Interviewer: The target is transaldolase from Actinomycetes: MKLYADSAAVDAVLPLLRDGLVRGVTTNPSILARDGLGAADLPRLYDEFSAAGADEIFLQATGATRAALLADAQRIAAFGHRIVVKVPATQDGFRVAHELLQQDVRVLLTAVYSLAQATFAASLGVDYIAPYFGRLVDSGEDGLSKVANMTQVLSATRTRVLVASVRSPNAAATLALNGVSHITADVPVLLAMMVDPVTEQSAAEFERVAAAALPTA

The starting minibinder is: MITLEEFEAMTPSERYKFVVKLMLTNPEFTQIYNEVSEELGDGDDTDAILRAAMRRFAARGNDKLKV

Predicted starting complex, target first:
């Protein structure tokens, strides 16, 4: 299991990276906009996350044409060796992904919603696909079965499913129960995964017992 | 230390940063966040979850908010 922070809020993400609690960081244009950030901030975000010890830094390329999308993807790829370039699973996105792979750039195809898209992505040999679990659930689909099927189809390939739009600790645990090995979630979700009221009660009792056994404290 | 009204007057980005700091030191708030995130089921509106969790936290006798 690998966990990633789905956030561009540097002050919120850096403690998780420094403490080794997450493997890396994912962003997208909507996440950037939440913090008043845009494409011009991506080089600084790469440097800050890399310096904090992120193994993988997922940044999304944008462009209204295939040529603009490719140029932006190549610019992002040049930030450093920890980059994974995100591109949407559109026809142009698949073509850009192929070109990036020919340049030894690691690629994530994002907004994957169908098993057919997942199969095509695996045929290209992309490093990751990212289905948006919360959006699958909102559409009235059996989002869990759909993600589990993608994971099964890709199990014999190099392509991995990195699930995004994970809204709660229970959703993260349920995805893991169904064979998902890579999850990205917002910082509040990750922090909430580490807390249970029974654990807090048990830990406090352990400290009371330990303190009562000390000869001088 | 701020009031709930001051928290709600913040921008979404300011509320996010405040809540993250609170979650690092307050397991009670963090558990309330967990409860609310499961109930709302709206994964694309983190700010709605943060605001609802803060309202529930305040209603449980925490009318002064501290990071």
């Amino acid at each position: 299991m690998k966990l990633y922070a789905d956030s561009a809020a540097v002050d919120a993400v850096l403690p998780l990276l420094r403490d080794g609690l997450v493997r890396g960081v994912t962003t997208n244009p909507s996440i950037l906009a939440r913090d008043g950030l845009g494409a011009a901030d991506l080089p600084r975000l790469y440097d800050e996350f890399s310096a904090a010890g992120a193994d993988e830094i997922f940044l999304q390329a944008t462009g209204a044409t295939r040529a603009a999308l490719l140029a932006d993807a190549q610019r992002i790829a040049a930030f450093g060796h920890r980059i994974v370039v995100k591109v949407p699973a559109t026809q142009d996105g698949f073509r850009v992904a192929h070109e990036l792979l020919q340049q030894d750039v690691r690629v994530l195809l994002t907004a994957v919603y169908s098993l057919a898209q997942a199969t095509f992505a695996a045929s290209l040999g992309v490093d990751y696909i990212a289905p948006y679990f919360g959006r699958l659930v909102d559409s009235g689909e059996d989002g869990l079965s759909k993600v589990a099927n993608m994971t099964q189809v890709l199990s014999a390939t190099r392509t991995r499913v990195l699930v995004a739009s994970v809204r709660s600790p229970n959703a993260a645990a349920t995805l893991a129960l169904n064979g998902v090995s890579h999850i990205t979630a917002d910082v509040p979700v990750l922090l909430a995964m580490m807390v249970d009221p029974v654990t807090e009660q048990s830990a406090a009792e352990f400290e009371r017992v330990a303190a009562a056994a000390l000869p001088t404290a | 230390m701020i009031t709930l009204e001051e928290f709600e007057a913040m921008t979404p980005s300011e509320r996010y940063k405040f809540v993250v700091k609170l979650m690092l030191t307050n397991p009670e708030f963090t558990q309330i966040y967990n409860e609310v995130s499961e109930e709302l089921g709206d994964g694309d509106d983190t700010d709605a979850i943060l605001r609802a969790a803060m309202r529930r936290f305040a209603a449980r006798g925490n009318d002064k908010l501290k990071v």

Designer: All structures, and all verdicts on whether binding rises, falls or holds, are computed rather than measured.

Interviewer: Characterise the outcome of mutating the binder's Gly41 to Gln and Asp44 to Tyr.

Designer: Predicted binding is essentially unchanged, so the starting design remains the current lead. Loop position 44 loses its salt bridge to target Arg135, while Gln41 gains a backbone hydrogen bond to target Arg167, perhaps compensating.

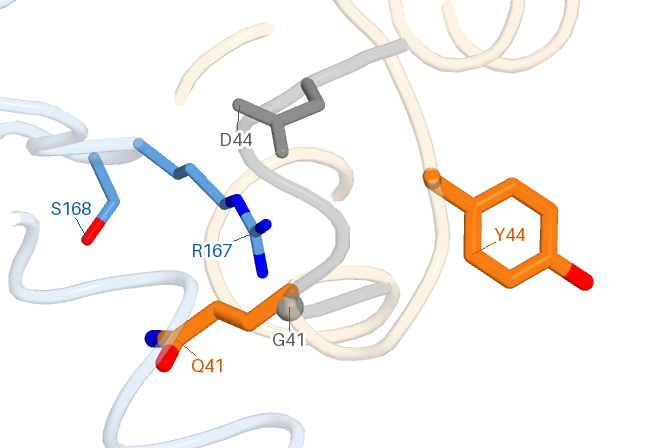
Gly41 to Gln and Asp44 to Tyr, with old side chains overlaid in gray, new ones in orange, and target Arg167 and Ser168 in blue. The close-ups each come from a single predicted structure, whose polar contacts are dashed; a bond that most other predictions lack is treated as absent in the text.

Interviewer: Glu38 to Ser with Asp44 to Glu: stronger or weaker?

Designer: Weaker, as modelled. Serine seems too short to keep Glu38's hydrogen bond to target Ser168 and contact with target Asn170. Glu44 loses the salt bridge despite keeping the charge. Either loss could matter.

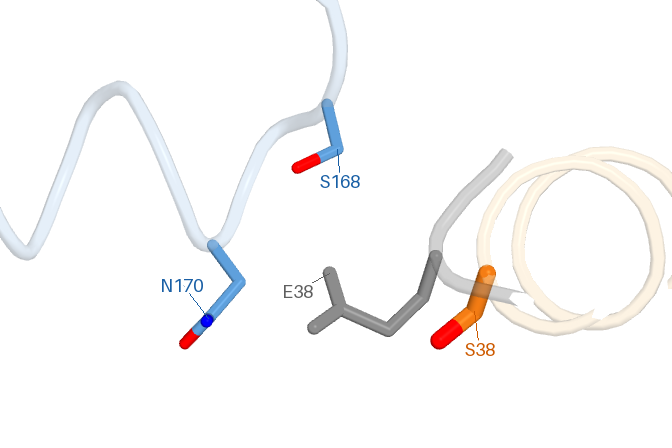
Glu38 to Ser, with target Ser168 and Asn170.

Interviewer: Will Tyr16 to Met, Val20 to Asp and Gly41 to Pro make binding worse?

Designer: Yes, far worse in the prediction, with no reliable placement of the binder. Tyr16 normally hydrogen-bonds to target Ser7 and Asp186, and Val20 rests against target Ala12 and Val187. Burying a charge there is one plausible cause.

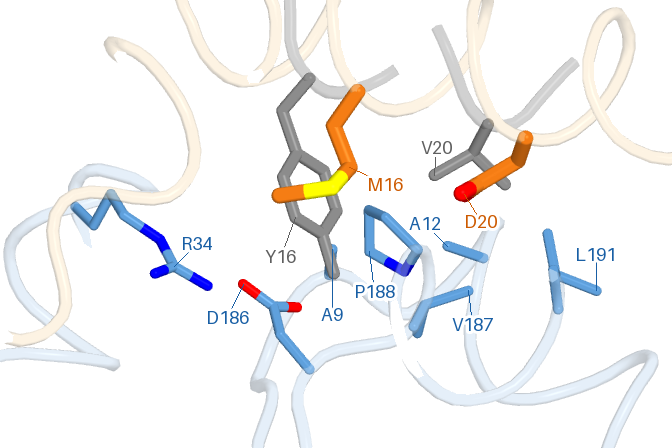
Tyr16 to Met and Val20 to Asp, with target Ala12, Asp186 and Val187.

Interviewer: Are Val20 to Phe, Leu24 to Met and Tyr33 to Val a gain or a loss?

Designer: Seemingly a large loss, and the computed pose is uncertain. The original residues cover a nonpolar target patch including Val187, Pro188 and Leu191. Reshaping all three may spoil the fit.

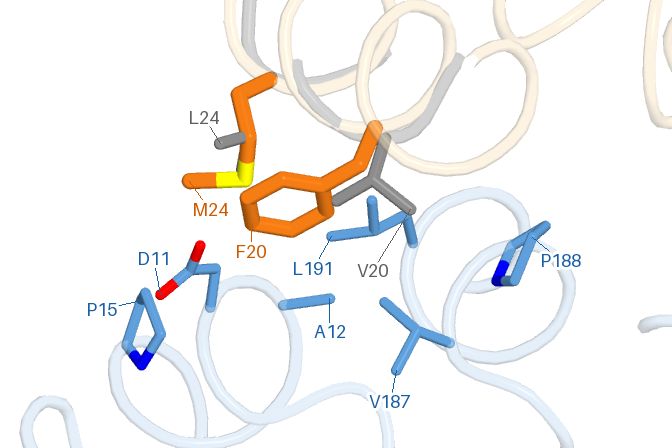
Val20 to Phe and Leu24 to Met, with target Ala12, Val187 and Leu191.

Interviewer: In which direction do Ser13 to Glu and Tyr16 to Arg push binding?

Designer: Sharply downward, by prediction, leaving no dependable pose. Glu13 may be repelled by target Asp35, which serine only grazes, and arginine may poorly replace a ring lying against target Ala9 and Pro188.

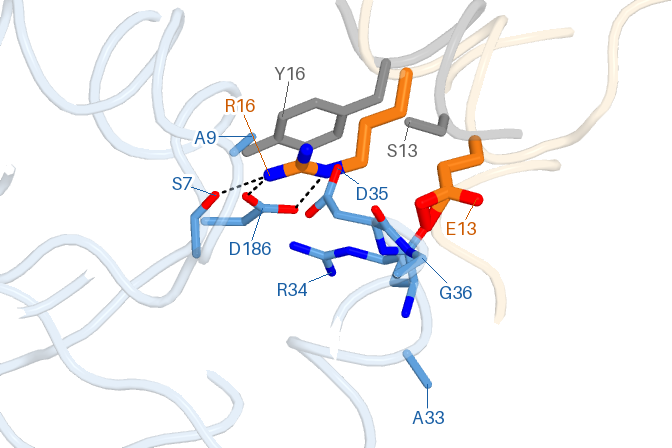
Ser13 to Glu and Tyr16 to Arg, with target Ala9, Asp35 and Asp186.

Interviewer: Characterise Met23 to Val, Tyr33 to Leu and Asp44 to Glu.

Designer: Predicted binding is severely impaired, with no trustworthy pose. Met23 and Tyr33 meet target Pro188 from the binder's second and third helices. Smaller replacements might leave gaps, though Glu44 could contribute too.

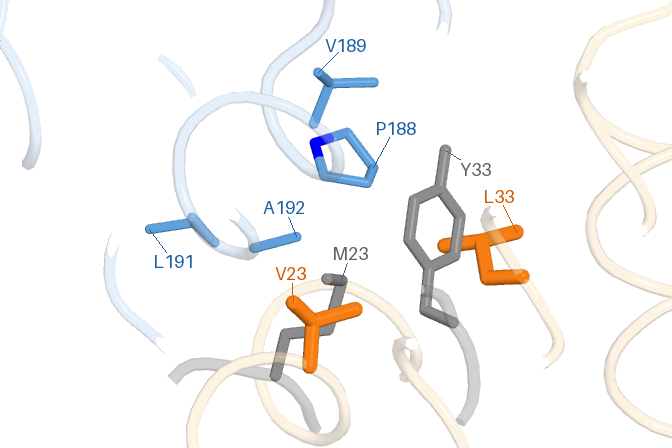
Met23 to Val and Tyr33 to Leu, with target Pro188, Leu191 and Ala192.

Interviewer: Pro27 to Asn with Asp44 to Thr: stronger or weaker?

Designer: Computed binding is weaker. Asn27 adds a hydrogen bond to target Glu200, but Thr44 gives up the salt bridge. Hydrogen bonds from binder Glu38 and Thr46 to target Ser168 and Asp186, respectively, also vanish, probably outweighing the gain.

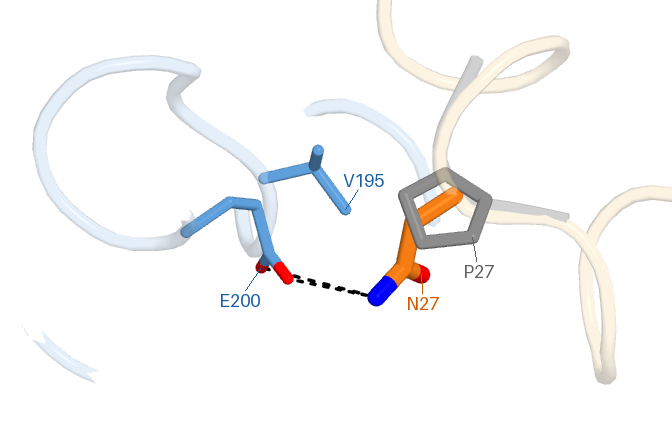
Pro27 to Asn, with target Val195 and Glu200.

Interviewer: Will the candidate with Tyr33 to Met and Gly43 to Trp bind worse?

Designer: Yes, it is expected to. Tyrosine lies against target Pro188 and Ala192, whereas methionine only brushes that proline. Trp43 adds bulk without more contact, and binder Thr46 again loses its hydrogen bond.

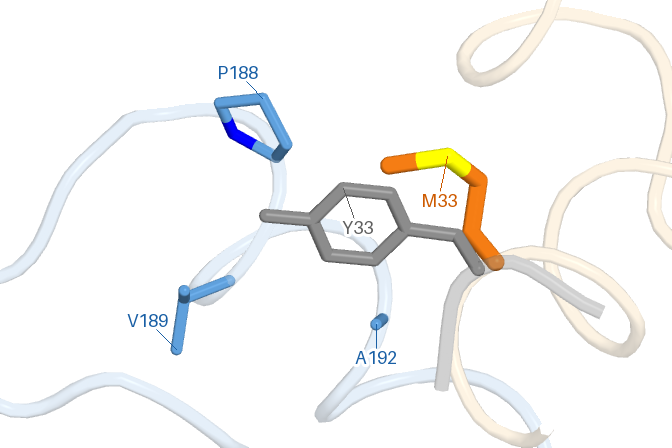
Tyr33 to Met, with target Pro188 and Ala192.

Interviewer: Is Glu38 to Asp with Asp42 to Glu a gain or a loss?

Designer: A predicted gain, and this becomes the current lead. Asp38, on the third helix, keeps the hydrogen bond to target Ser168 and adds one to target Asn170, suggesting the shorter acid suits this polar site. Position 42 still only skims target Arg167, though neither mutation is tested alone.

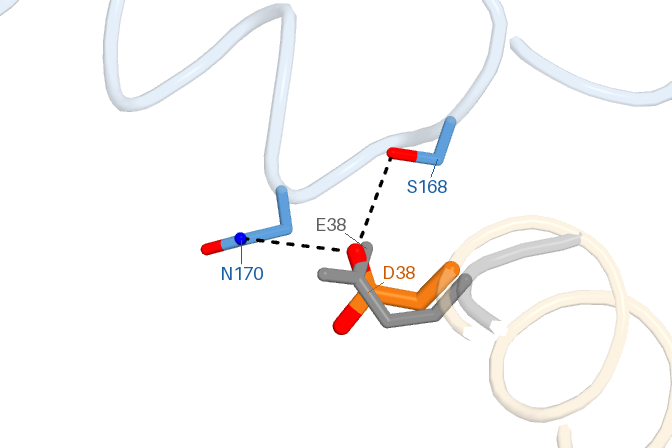
Glu38 to Asp, with target Ser168 and Asn170.

Interviewer: Which way do Ser13 to Lys and Asn34 to Gly push binding?

Designer: Upward in the prediction, so both join the current lead. Lys13 hydrogen-bonds to the backbone of target Asp35, and binder Lys17 gains a salt bridge to target Asp11. These may outweigh Gly34's reduced contact with target Pro169 and some packing lost elsewhere.

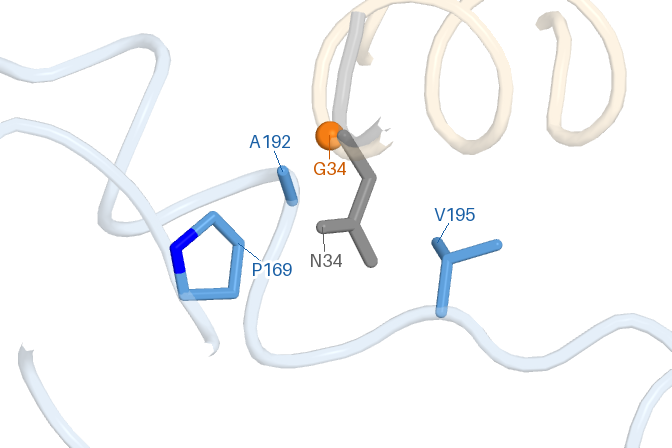
Asn34 to Gly, with target Pro169 and Ala192.

Interviewer: Characterise Tyr16 to Phe with Glu42 to Val.

Designer: Modelled binding is about unchanged, and neither is kept. Phenylalanine loses tyrosine's hydrogen bonds but still sits against target Ala9 and Pro188, suggesting the ring matters more than the hydroxyl. Position 42 has no lasting contact either way.

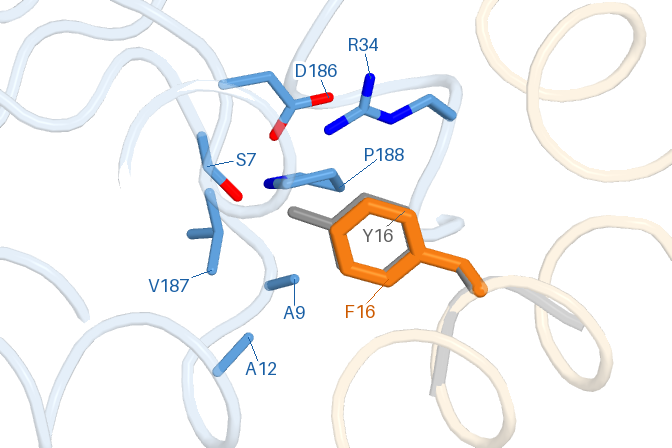
Tyr16 to Phe, with target Ser7, Ala9, Asp186 and Pro188.

Interviewer: Met23 to Leu with Pro27 to Gln: stronger or weaker?

Designer: Much weaker, as computed. Leu23 still meets target Pro188 and Leu191, but Gln27 largely loses proline's contact with target Glu200. The binder's Lys17 salt bridge and Thr46 hydrogen bond also disappear, hinting at a wider shift.

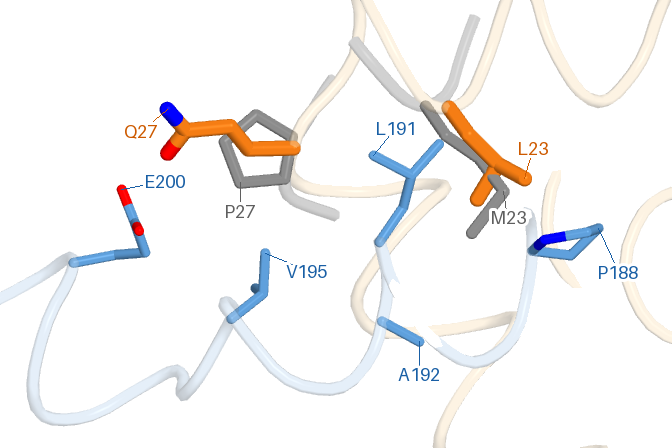
Met23 to Leu and Pro27 to Gln, with target Pro188, Leu191 and Glu200.

Interviewer: Will Pro27 to Thr and Ala48 to Asp make binding worse?

Designer: No, it is predicted to be about equal, and the current lead stays. Threonine preserves the contact with target Glu200, and position 48 stays off the interface. Binder Gly43 and Asp44 lose polar contacts with target Arg167, Arg135 and Ser165, apparently at little cost.

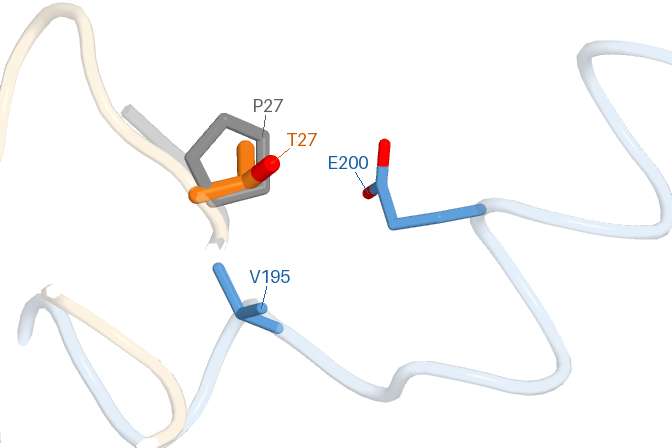
Pro27 to Thr, with target Val195 and Glu200.

Interviewer: Is Val20 to Leu with Ser37 to Asn a gain or a loss?

Designer: A large computed loss, without a credible pose. Val20 fits against target Ala12 and Val187, and Ser37 against target Ser168. Both replacements are larger, so crowding at either site is plausible.

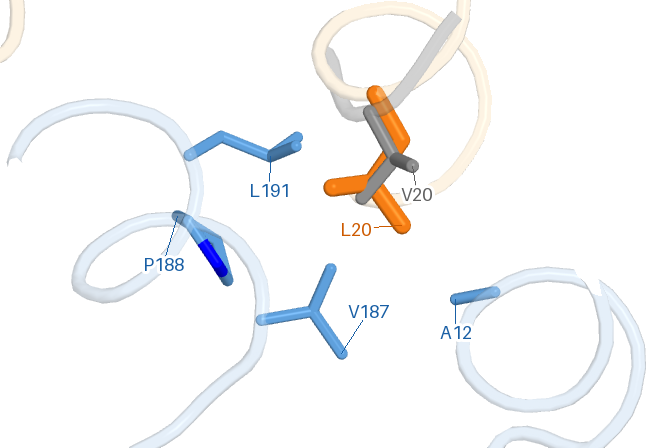
Val20 to Leu, with target Ala12 and Val187.

Interviewer: Where do Tyr33 to Phe, Gly34 to Met and Leu50 to Pro push binding?

Designer: Far downward, as modelled. Phe33 still meets target Pro188, and Met34 gains contact with target Ser168 and Ala192, but binder Tyr16 and Ser37 lose contacts. Proline lacks a backbone amide hydrogen and may disrupt the binder's fourth helix, though its effect is not isolated.

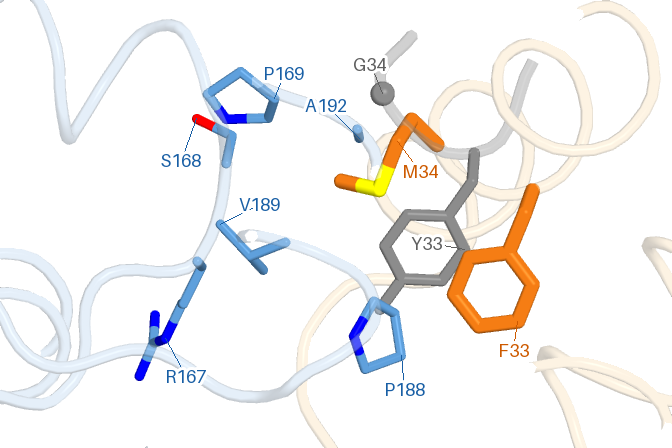
Tyr33 to Phe and Gly34 to Met, with target Ser168, Pro188 and Ala192.

Interviewer: Characterise Ile49 to Thr, Leu50 to Ile and Asp63 to Thr.

Designer: Predicted binding improves, making this the current lead. None of the new residues, in the fourth helix and a loop, steadily touches the target. Binder Met23 gains contact with target Ala192, while binder Lys17 loses its salt bridge. The contacts do not explain the improvement.

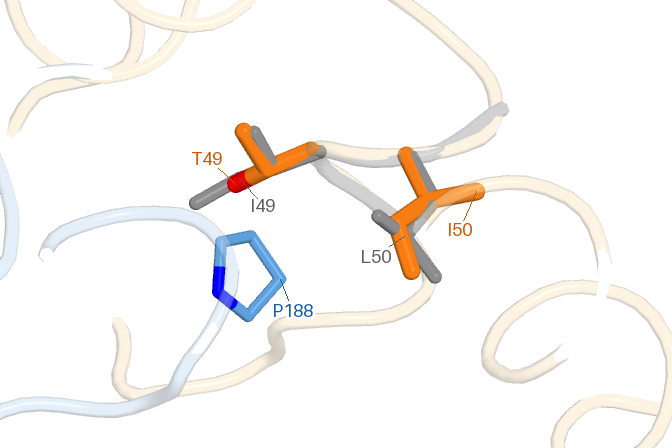
Ile49 to Thr and Leu50 to Ile, with target Pro188.

Interviewer: Met54 to Ile with Lys64 to Glu: stronger or weaker?

Designer: Neither; predicted binding is about equal, so they are not kept. Both positions lack steady target contact before and after, which may be why even a charge reversal is tolerated.

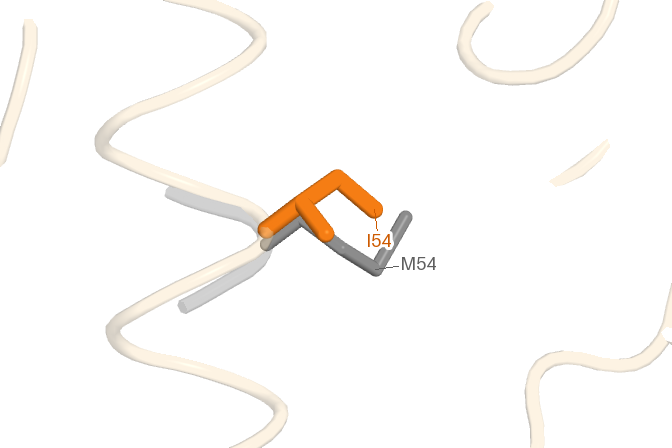
Met54 to Ile, with no target residue near enough to draw.

Interviewer: Which design is best overall?

Designer: The one combining Ser13 to Lys, Asn34 to Gly, Glu38 to Asp, Asp42 to Glu, Ile49 to Thr, Leu50 to Ile and Asp63 to Thr. It is predicted to bind far better than the start, with a confidently modelled interface.

Its sequence is: MITLEEFEAMTPKERYKFVVKLMLTNPEFTQIYGEVSDELGEGDDTDATIRAAMRRFAARGNTKLKV

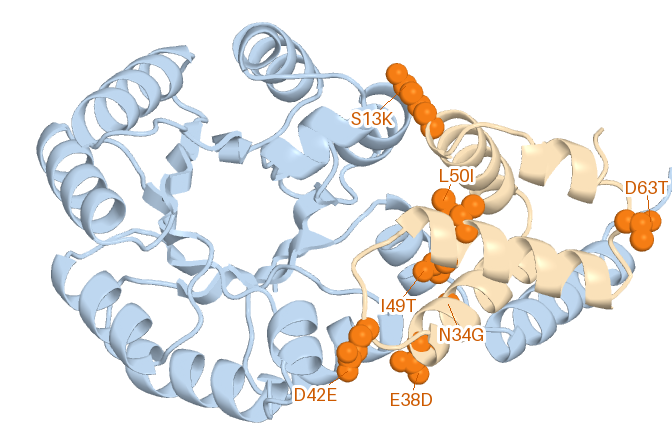
The final complex, with the target pale blue, the binder pale orange and mutated side chains as orange spheres.

Interviewer: What does this target want from a binder?

Designer: The predictions favor closely fitted nonpolar packing over the target's Ala9, Ala12, Val187, Pro188, Leu191 and Ala192. On the binder, that means aromatic rings at 16 and 33, a compact valine at 20, and Met23, Leu24 and Thr30 alongside. Proline or threonine serves at 27.

Around that patch, they favor binder Asp38 bonding to target Ser168 and Asn170, and binder Thr46 bonding to target Asp186, a link lost only in poorer candidates. Binder Asp44 pairs with target Arg135 and Arg167, though its contacts appear more dispensable.

They argue against charge or extra bulk at binder position 20, removing either aromatic ring, and proline within the fourth helix. Since every candidate combines mutations, each preference remains an inference.